Scientist: The target is the small subunit of bacterial exodeoxyribonuclease 7, and the site is a largely helical surface mixing hydrophobic and charged side chains. The binder is a 90-residue minibinder that meets it with two helices.

Target sequence: MAAKKQTYEQAMKRLEEIVTRIDSNELDIDSLGESLKEAQELIKFCREKLYKADGEIKKILEEEDK

Starting binder: DLEEEIEEAEEIMEYAVEEVMATSSVVDALESLAEASVSSISSSSSSSSDIQTLISPLRAIIKALKILPPLVKMKKMLLKKIKKKKKKKQ

A model of the two together, with the target as the first chain:
């Protein structure tokens, strides 16, 4: 493992932790901004992964319909 | 009925994906709140109220994102089986 990596499961775990901390008001207002940005990035990452997987499935279906 | 199971899984998956995609306004709201928090402006009390309204949508996004990877994997495997079966039938 030579480079920084993040899997979909690790991103989901992190996102859930951030949301739980915000919900319980455990984050300081200063830390809150950074946590919200991290949550945004995690959601974007997960959406991109899903979008790629969904696109692969649509391609398989299009080949069948030909 | 393998084809019916694929259609049901596909329907659930499309619904979950659409729910995640439709939350782009939640992502925009998160970005705005993050900028306000970093600025340390007197909106801190407003920010707390706005953040609380986002918790429920965020939890829904998390649930959808948790369910989707196994469904995508299952849909992919089922479609490969059907493709194989259709070719053998010919």
């Amino acid at each position: 493992m030579a480079a920084k990596k993040q899997t979909y499961e690790q991103a989901m775990k992190r996102l859930e932790e951030i949301v739980t901390r915000i919900d319980s008001n455990e984050l300081d207002i200063d830390s809150l901004g950074e946590s919200l940005k991290e949550a945004q990035e995690l959601i974007k990452f997960c959406r991109e992964k899903l979008y790629k997987a969904d696109g692969e499935i649509k391609k398989i279906l299009e080949e069948e319909d030909k | 009925d393998l084809e019916e199971e694929i259609e049901e899984a596909e329907e659930i998956m499309e619904y979950a994906v659409e729910e995640v995609m439709a939350t782009s306004s939640v992502v925009d709201a998160l970005e705005s709140l993050a900028e306000a928090s970093v600025s340390s402006i007197s909106s801190s009390s407003s920010s707390s109220s706005d953040i609380q309204t986002l918790i429920s949508p965020l939890r829904a996004i998390i649930k959808a994102l948790k369910i989707l990877p196994p469904l995508v994997k299952m849909k992919k495997m089922l479609l490969k089986k059907i493709k194989k079966k259709k070719k053998k039938k010919q």

Colleague: All the structures and binding effects we discuss are computed, so none should be taken as a measurement.

Scientist: What does E31Y+I51F+I55Y do? On binder helix 1, Glu31 hydrogen-bonds to target Gln40. On helix 2, Ile51 touches target Leu32 and Leu36, and Ile55 touches target Ile22 and Asp23.

Colleague: This mutant is expected to be a weaker binder, so we keep the starting design. It cannot be placed reliably on the target, which leaves crowding by the aromatic rings as only a guess.

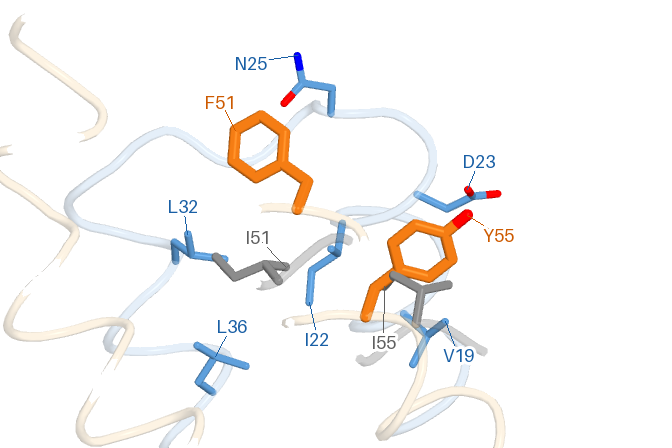
I55Y and I51F near target Ile22, Asp23, Leu32 and Leu36, with old side chains gray, new ones orange and target residues blue. In every panel, a dashed line is a polar contact in that particular model; the text follows the consensus of the predictions, so the two can differ.

Scientist: How about I55V+L65Y+P69K? Binder Leu65 sits against target Tyr8, Met12 and Cys46, and binder Pro69 meets that same tyrosine.

Colleague: It is predicted to be harmless but no better, and is not kept. Tyr65 reaches target Ile43, Arg47 and Leu50, Lys69 pairs with target Glu9, and Val55 keeps the old contacts. The added contacts bring no evident net benefit.

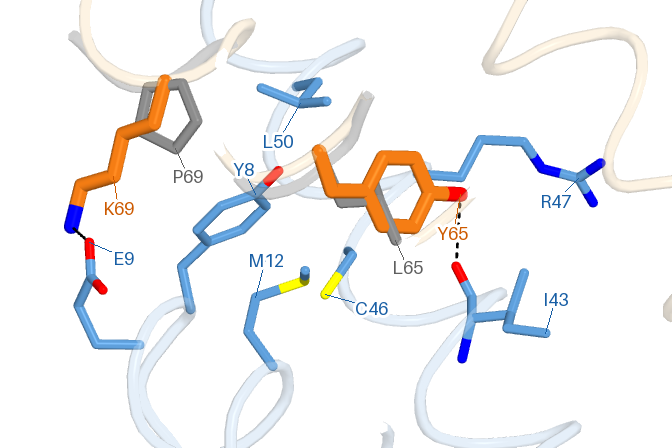
L65Y and P69K with target Tyr8, Glu9, Met12 and Ile43.

Scientist: And V38W+Q52E+L65V? Besides Leu65, this changes Val38, which grazes target Gly33, and Gln52, which skims target Ile22 and Asp23.

Colleague: The predicted effect is negative, and the starting design stays. No trustworthy arrangement emerges. Valine may be too short to replace Leu65, though either other mutation could be responsible.

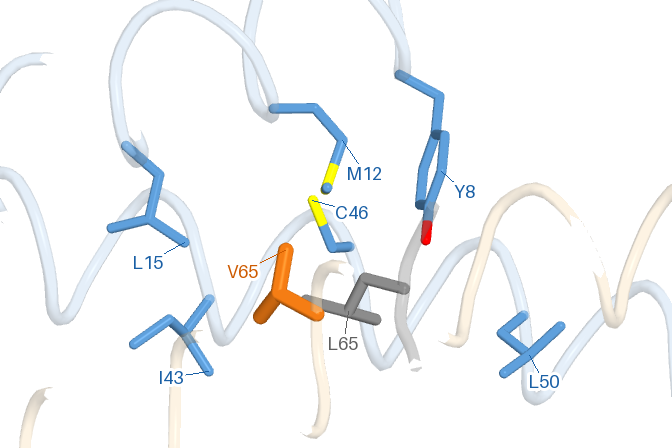
L65V among target Tyr8, Met12 and Cys46.

Scientist: In V17K+V72I+K83I, Val17 has no stable partner, Val72 touches target Ala53, and Lys83 pairs with target Glu63 while resting on Glu64. What happens?

Colleague: Together they are predicted to boost binding, making this the best design so far. Lys17 forms a salt bridge with target Asp54, Ile72 adds target Leu50, and Ile83 stays against target Glu64. The new charge pair or fuller packing could explain it.

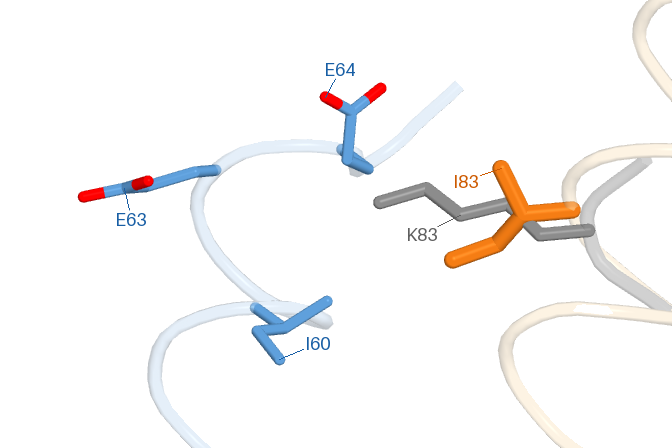
K83I beside target Ile60, Glu63 and Glu64.

Scientist: From there, what about S24Q+I62V? Ser24 just brushes target Arg47, while Ile62 lies among target Met12, Leu15, Glu16 and Val19.

Colleague: Predicted binding hardly moves, so neither is adopted. Gln24 hydrogen-bonds to target Arg47, but Val62 loses target Met12 and Val19. Gain and loss may cancel.

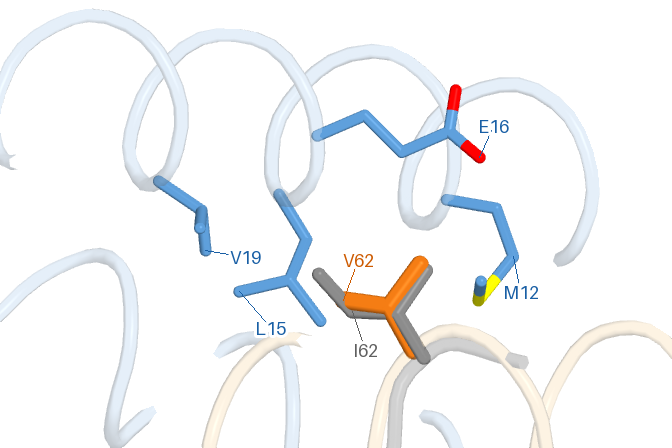
I62V with target Met12, Leu15, Glu16 and Val19.

Scientist: What does A34L do alone? Ala34, on helix 1, touches target Leu36.

Colleague: It is predicted to be helpful and is carried forward. Leu34 meets target Gln40, and the binder shifts: its Val27 and Asp28 engage target Arg47, the latter through a salt bridge, and its Glu31 moves onto target Ile43. The larger side chain may work by reseating the helix.

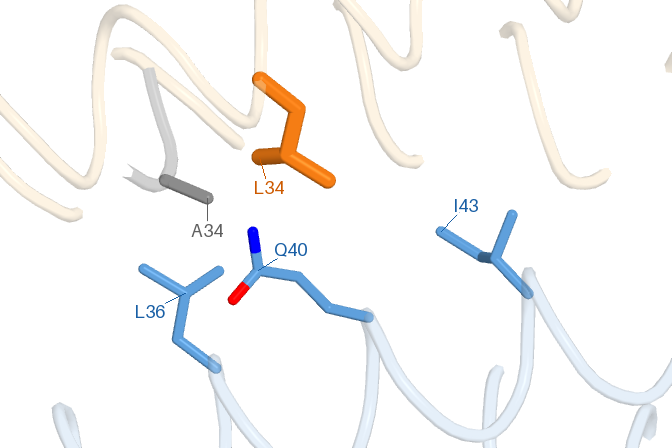
A34L near target Leu36, Gln40 and Ile43, with the old binder overlaid on the new pose.

Scientist: Consider L65N+I72F. Leu65 contacts target Met12 and Cys46, and Ile72 contacts target Leu50, Ala53 and Asp54.

Colleague: That is expected to be a far weaker binder, and is dropped. Asn65 adds a hydrogen bond to target Tyr8 but leaves Cys46, and Phe72 reaches target Ile57. The binder shifts, pulling its Val27 and Asp28 off target Arg47. A polar group in hydrophobic surroundings, an oversized ring, or both may be to blame.

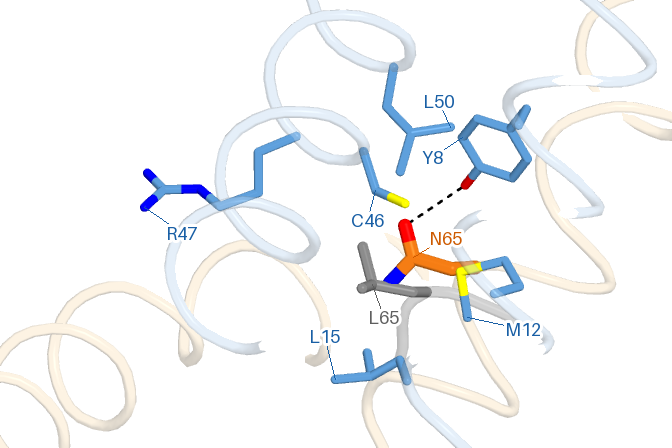
L65N with target Tyr8, Met12 and Cys46.

Scientist: What about I61Q+I72W, changing the same Ile72 along with Ile61, which rests on target Ile43?

Colleague: The pair is predicted to diminish binding sharply, so both isoleucines stay. Gln61 nearly loses target Ile43, and Trp72 leaves target Leu50 and Asp54 for Glu56 and Ile57. Again the binder shifts and its Asp28 salt bridge breaks. Position 72 may suit rings poorly, though neither ring appears alone.

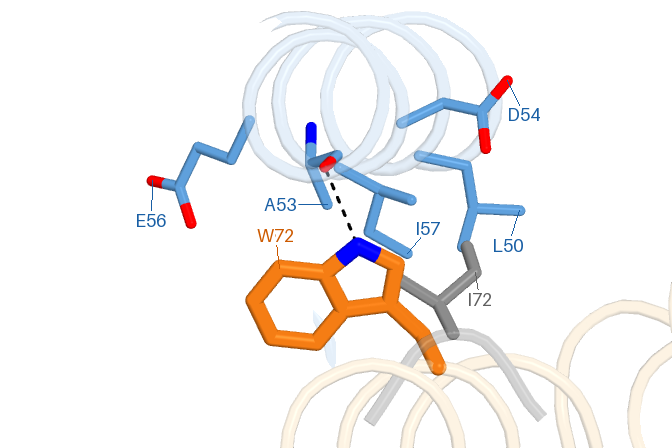
I72W near target Leu50, Ala53, Glu56 and Ile57.

Scientist: Take Q52S+L79K+I82L. Gln52 now hydrogen-bonds to the backbone of target Ile22, Leu79 covers target Ile57, Ile60 and Leu61, and Ile82 has no lasting contact.

Colleague: The predicted effect is strongly negative, and nothing is kept. Ser52 loses the hydrogen bond, Leu82 stays unengaged, and Lys79 retains only target Leu61. Putting a charge on that hydrophobic patch is a plausible cause.

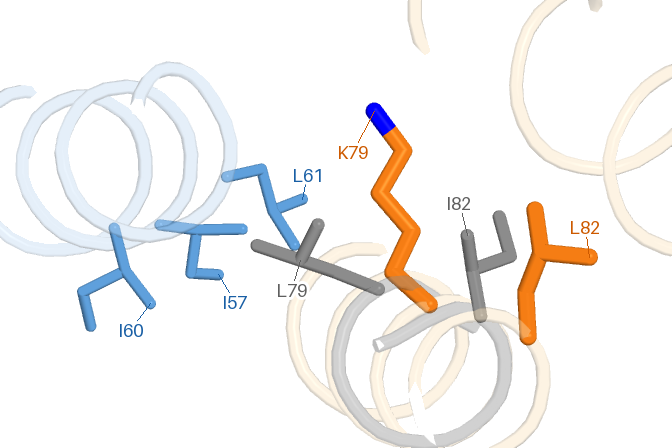
L79K and I82L with target Ile57, Ile60 and Leu61.

Scientist: And I62L+K75Q+K76R? Ile62 still sits by target Leu15 and Val19. Both lysines touch target Ile57, and Lys75 also pairs with target Asp54.

Colleague: This combination is predicted to be harmful and is set aside. Leu62 keeps the same neighbors, Gln75 loses the salt bridge, and Arg76 trades target Ile57 for a bridge to Glu56. The lost charge pair may matter, as may leucine's different shape.

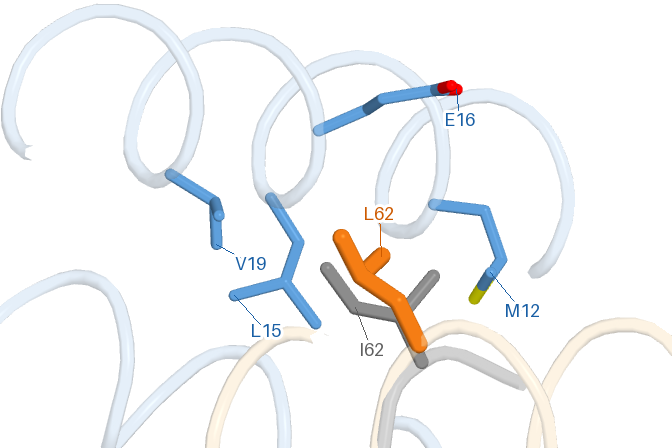
I62L among target Met12, Leu15, Glu16 and Val19.

Scientist: What of K86R? Lys86, near the end of helix 2, has no regular target partner.

Colleague: Binding is expected to stay about the same, and lysine remains. Arginine finds no partner either and preserves the charge, which probably explains it.

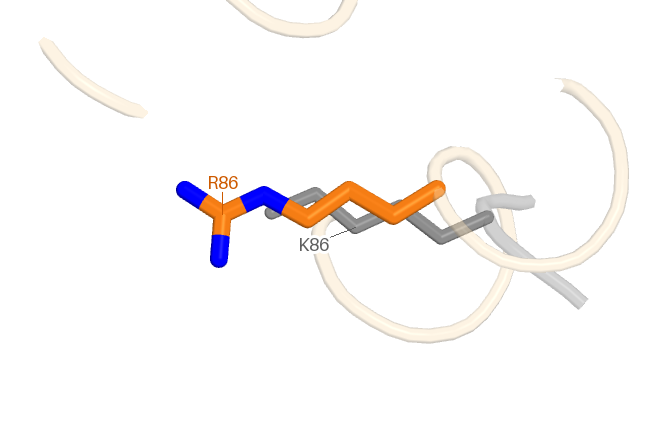
K86R, with no target residue close enough to draw.

Scientist: How does E31K+K76Y fare? Glu31 now touches target Ile43 and forms a salt bridge with Arg47, while Lys76 leans on target Ile57.

Colleague: It is expected to be a much weaker binder and is discarded. Tyr76 adds target Ile60, but Lys31 only grazes target Gln40, and binder Val27 and Asp28 lose target Arg47. Repulsion between the new lysine and that arginine is a reasonable suspect.

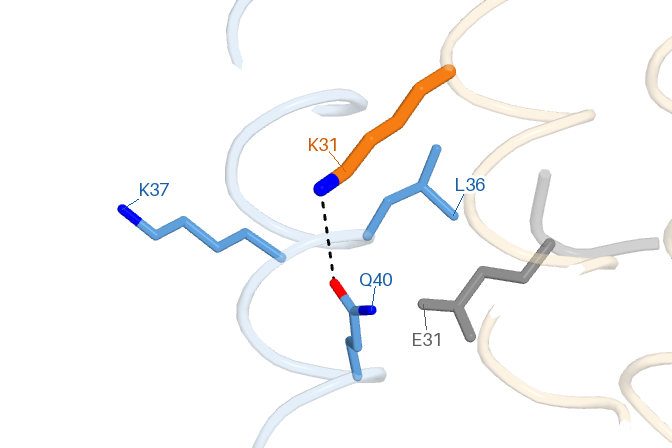
E31K near target Leu36, Lys37 and Gln40, with the old binder overlaid on the new pose.

Scientist: And Y15E+V38I+Q52S? Tyr15 has no settled contact, Val38 touches target Leu36 and Gln40, and Gln52 bonds to the backbone of target Ile22.

Colleague: The predicted effect is neutral, so the best design so far stands. Glu15 is unengaged, Ile38 keeps the same partners, and Ser52 loses the bond. That bond seems dispensable, which points toward L79K in the earlier mutant containing Q52S.

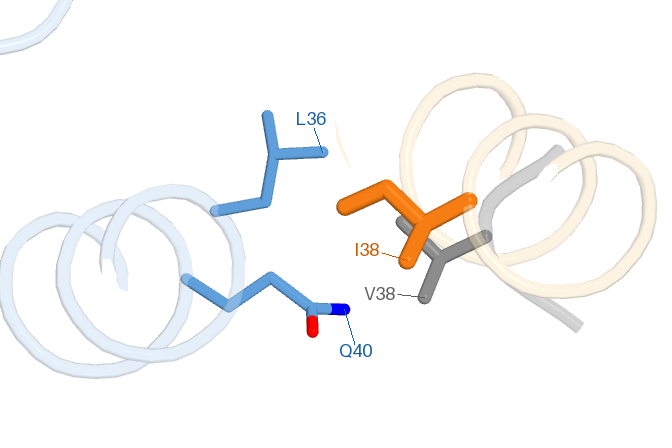
V38I beside target Leu36 and Gln40.

Scientist: What about E31M, replacing the glutamate that meets target Ile43 and Arg47?

Colleague: It is predicted to be harmless, without enough gain to keep. Met31 lies against target Ile43 and Lys44, so hydrophobic packing may make up for the missing salt bridge.

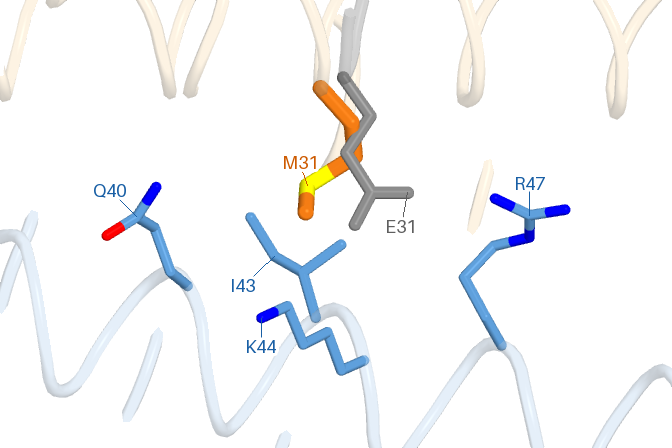
E31M with target Ile43, Lys44 and Arg47.

Scientist: Then P69N? Pro69 sits within helix 2, against target Tyr8 and Leu50.

Colleague: This mutant is expected to be a stronger binder and becomes the best design so far. Asn69 keeps those neighbors. Elsewhere, binder Ser24 and Asp28 gain hydrogen bonds to target Tyr51, while the bridge from Asp28 to target Arg47 is lost. Proline lacks the backbone hydrogen a helix uses, so removing it may let the binder settle better. The earlier mutant containing P69K shows no predicted gain, but its other mutations could mask one.

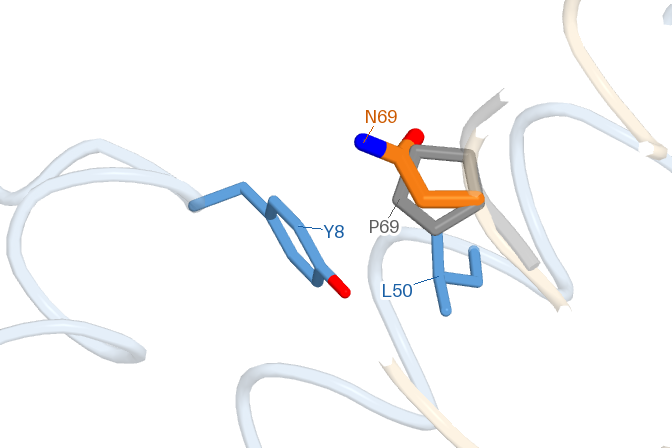
P69N beside target Tyr8 and Leu50.

Scientist: What does M21E do? Met21, on helix 1, makes no persistent contact with the target.

Colleague: Little change in binding is predicted, and it is not retained. Glu21 also stays clear of the target, probably the reason, although binder Ser48 picks up a hydrogen bond to target Asn25.

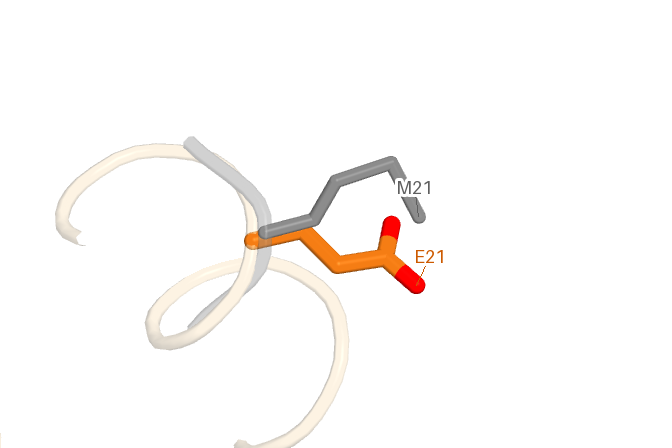
M21E, with no target residue near enough to show.

Scientist: And A9V+E31V? Ala9 has no consistent partner, while Glu31 touches target Ile43 and pairs with Arg47.

Colleague: The predicted effect is positive, and both are carried forward. Val9 remains unengaged, Val31 rests on target Arg47, and binder Asp28 regains its salt bridge to that arginine. Perhaps valine supports the arginine's hydrocarbon stem and frees its charge for Asp28, though A9V may contribute too.

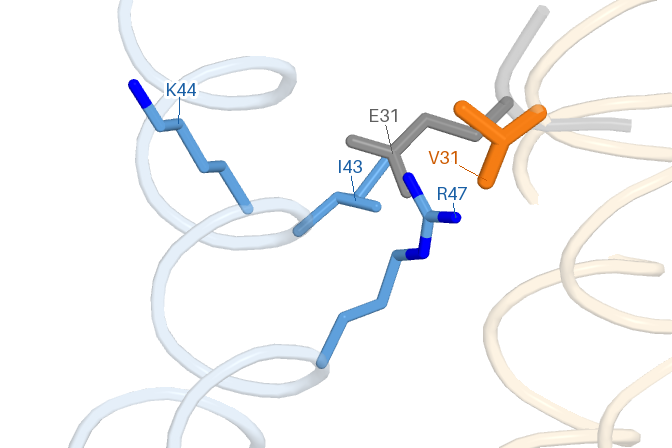
E31V with target Ile43, Lys44 and Arg47.

Scientist: What about L54E+I83Y? Leu54 contacts target Leu36, and Ile83 contacts target Glu64.

Colleague: It is predicted to be very harmful and is not adopted. Tyr83 adds a hydrogen bond to target Glu64, but Glu54 loses hold of target Leu36. Exchanging a hydrophobic contact for a charge is the likelier cause, though the mutations are not separated.

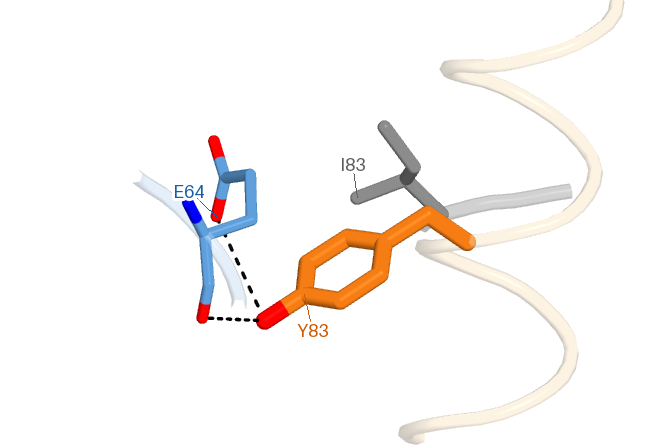
I83Y beside target Glu64, with the old binder overlaid on the new pose.

Scientist: Which design is best overall?

Colleague: The one carrying A9V+V17K+E31V+A34L+P69N+V72I+K83I. It is expected to be a far stronger binder than the start, and its interface is modelled with confidence.

Final binder: DLEEEIEEVEEIMEYAKEEVMATSSVVDALVSLLEASVSSISSSSSSSSDIQTLISPLRAIIKALKILNPLIKMKKMLLKKIIKKKKKKQ

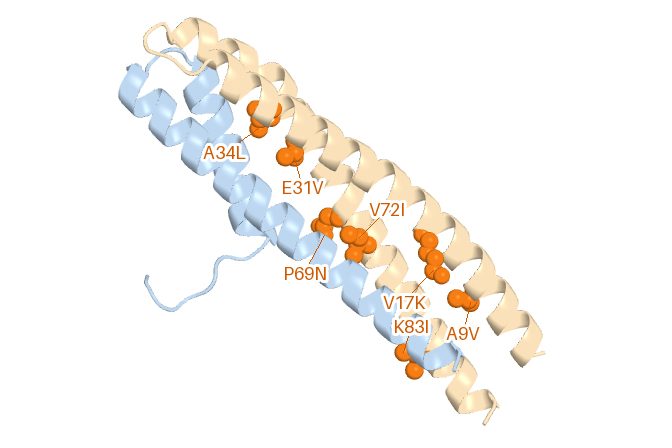
The whole final complex, with the target pale blue, the binder pale orange and side chains that differ from the start as orange spheres.

Scientist: So what does this target want from a binder?

Colleague: The predictions favor a long, mostly aliphatic stripe on helix 2. Binder Ile51, Leu54, Ile55 and Leu58 cover target Leu32, Leu36, Ile22 and Val19. Binder Ile61, Ile62 and Leu65 meet target Ile43, Leu15 and Met12, and binder Leu68, Ile72 and Leu79 follow the target from Leu50 to Leu61. Asparagine is preferred to proline at binder position 69.

Salt bridges line the stripe, joining binder Arg59, Lys66, Lys73 and Lys75 to target Asp23, Glu16, Glu9 and Asp54, respectively. On helix 1, the predictions favor Val27, Asp28 and a compact hydrophobic residue at 31 around target Arg47. Leucine is favored at binder position 34, possibly for how it seats the helix, since it has no steady contact in the final complex.

They disfavor polar or charged replacements at binder positions 54, 61 and 79, asparagine or valine at 65, aromatic rings at 72, and lysine at 31, although each warning comes from combined mutations. Extra contacts alone do not ensure better predicted binding, especially when the hydrophobic stripe or the grip on target Arg47 is disturbed.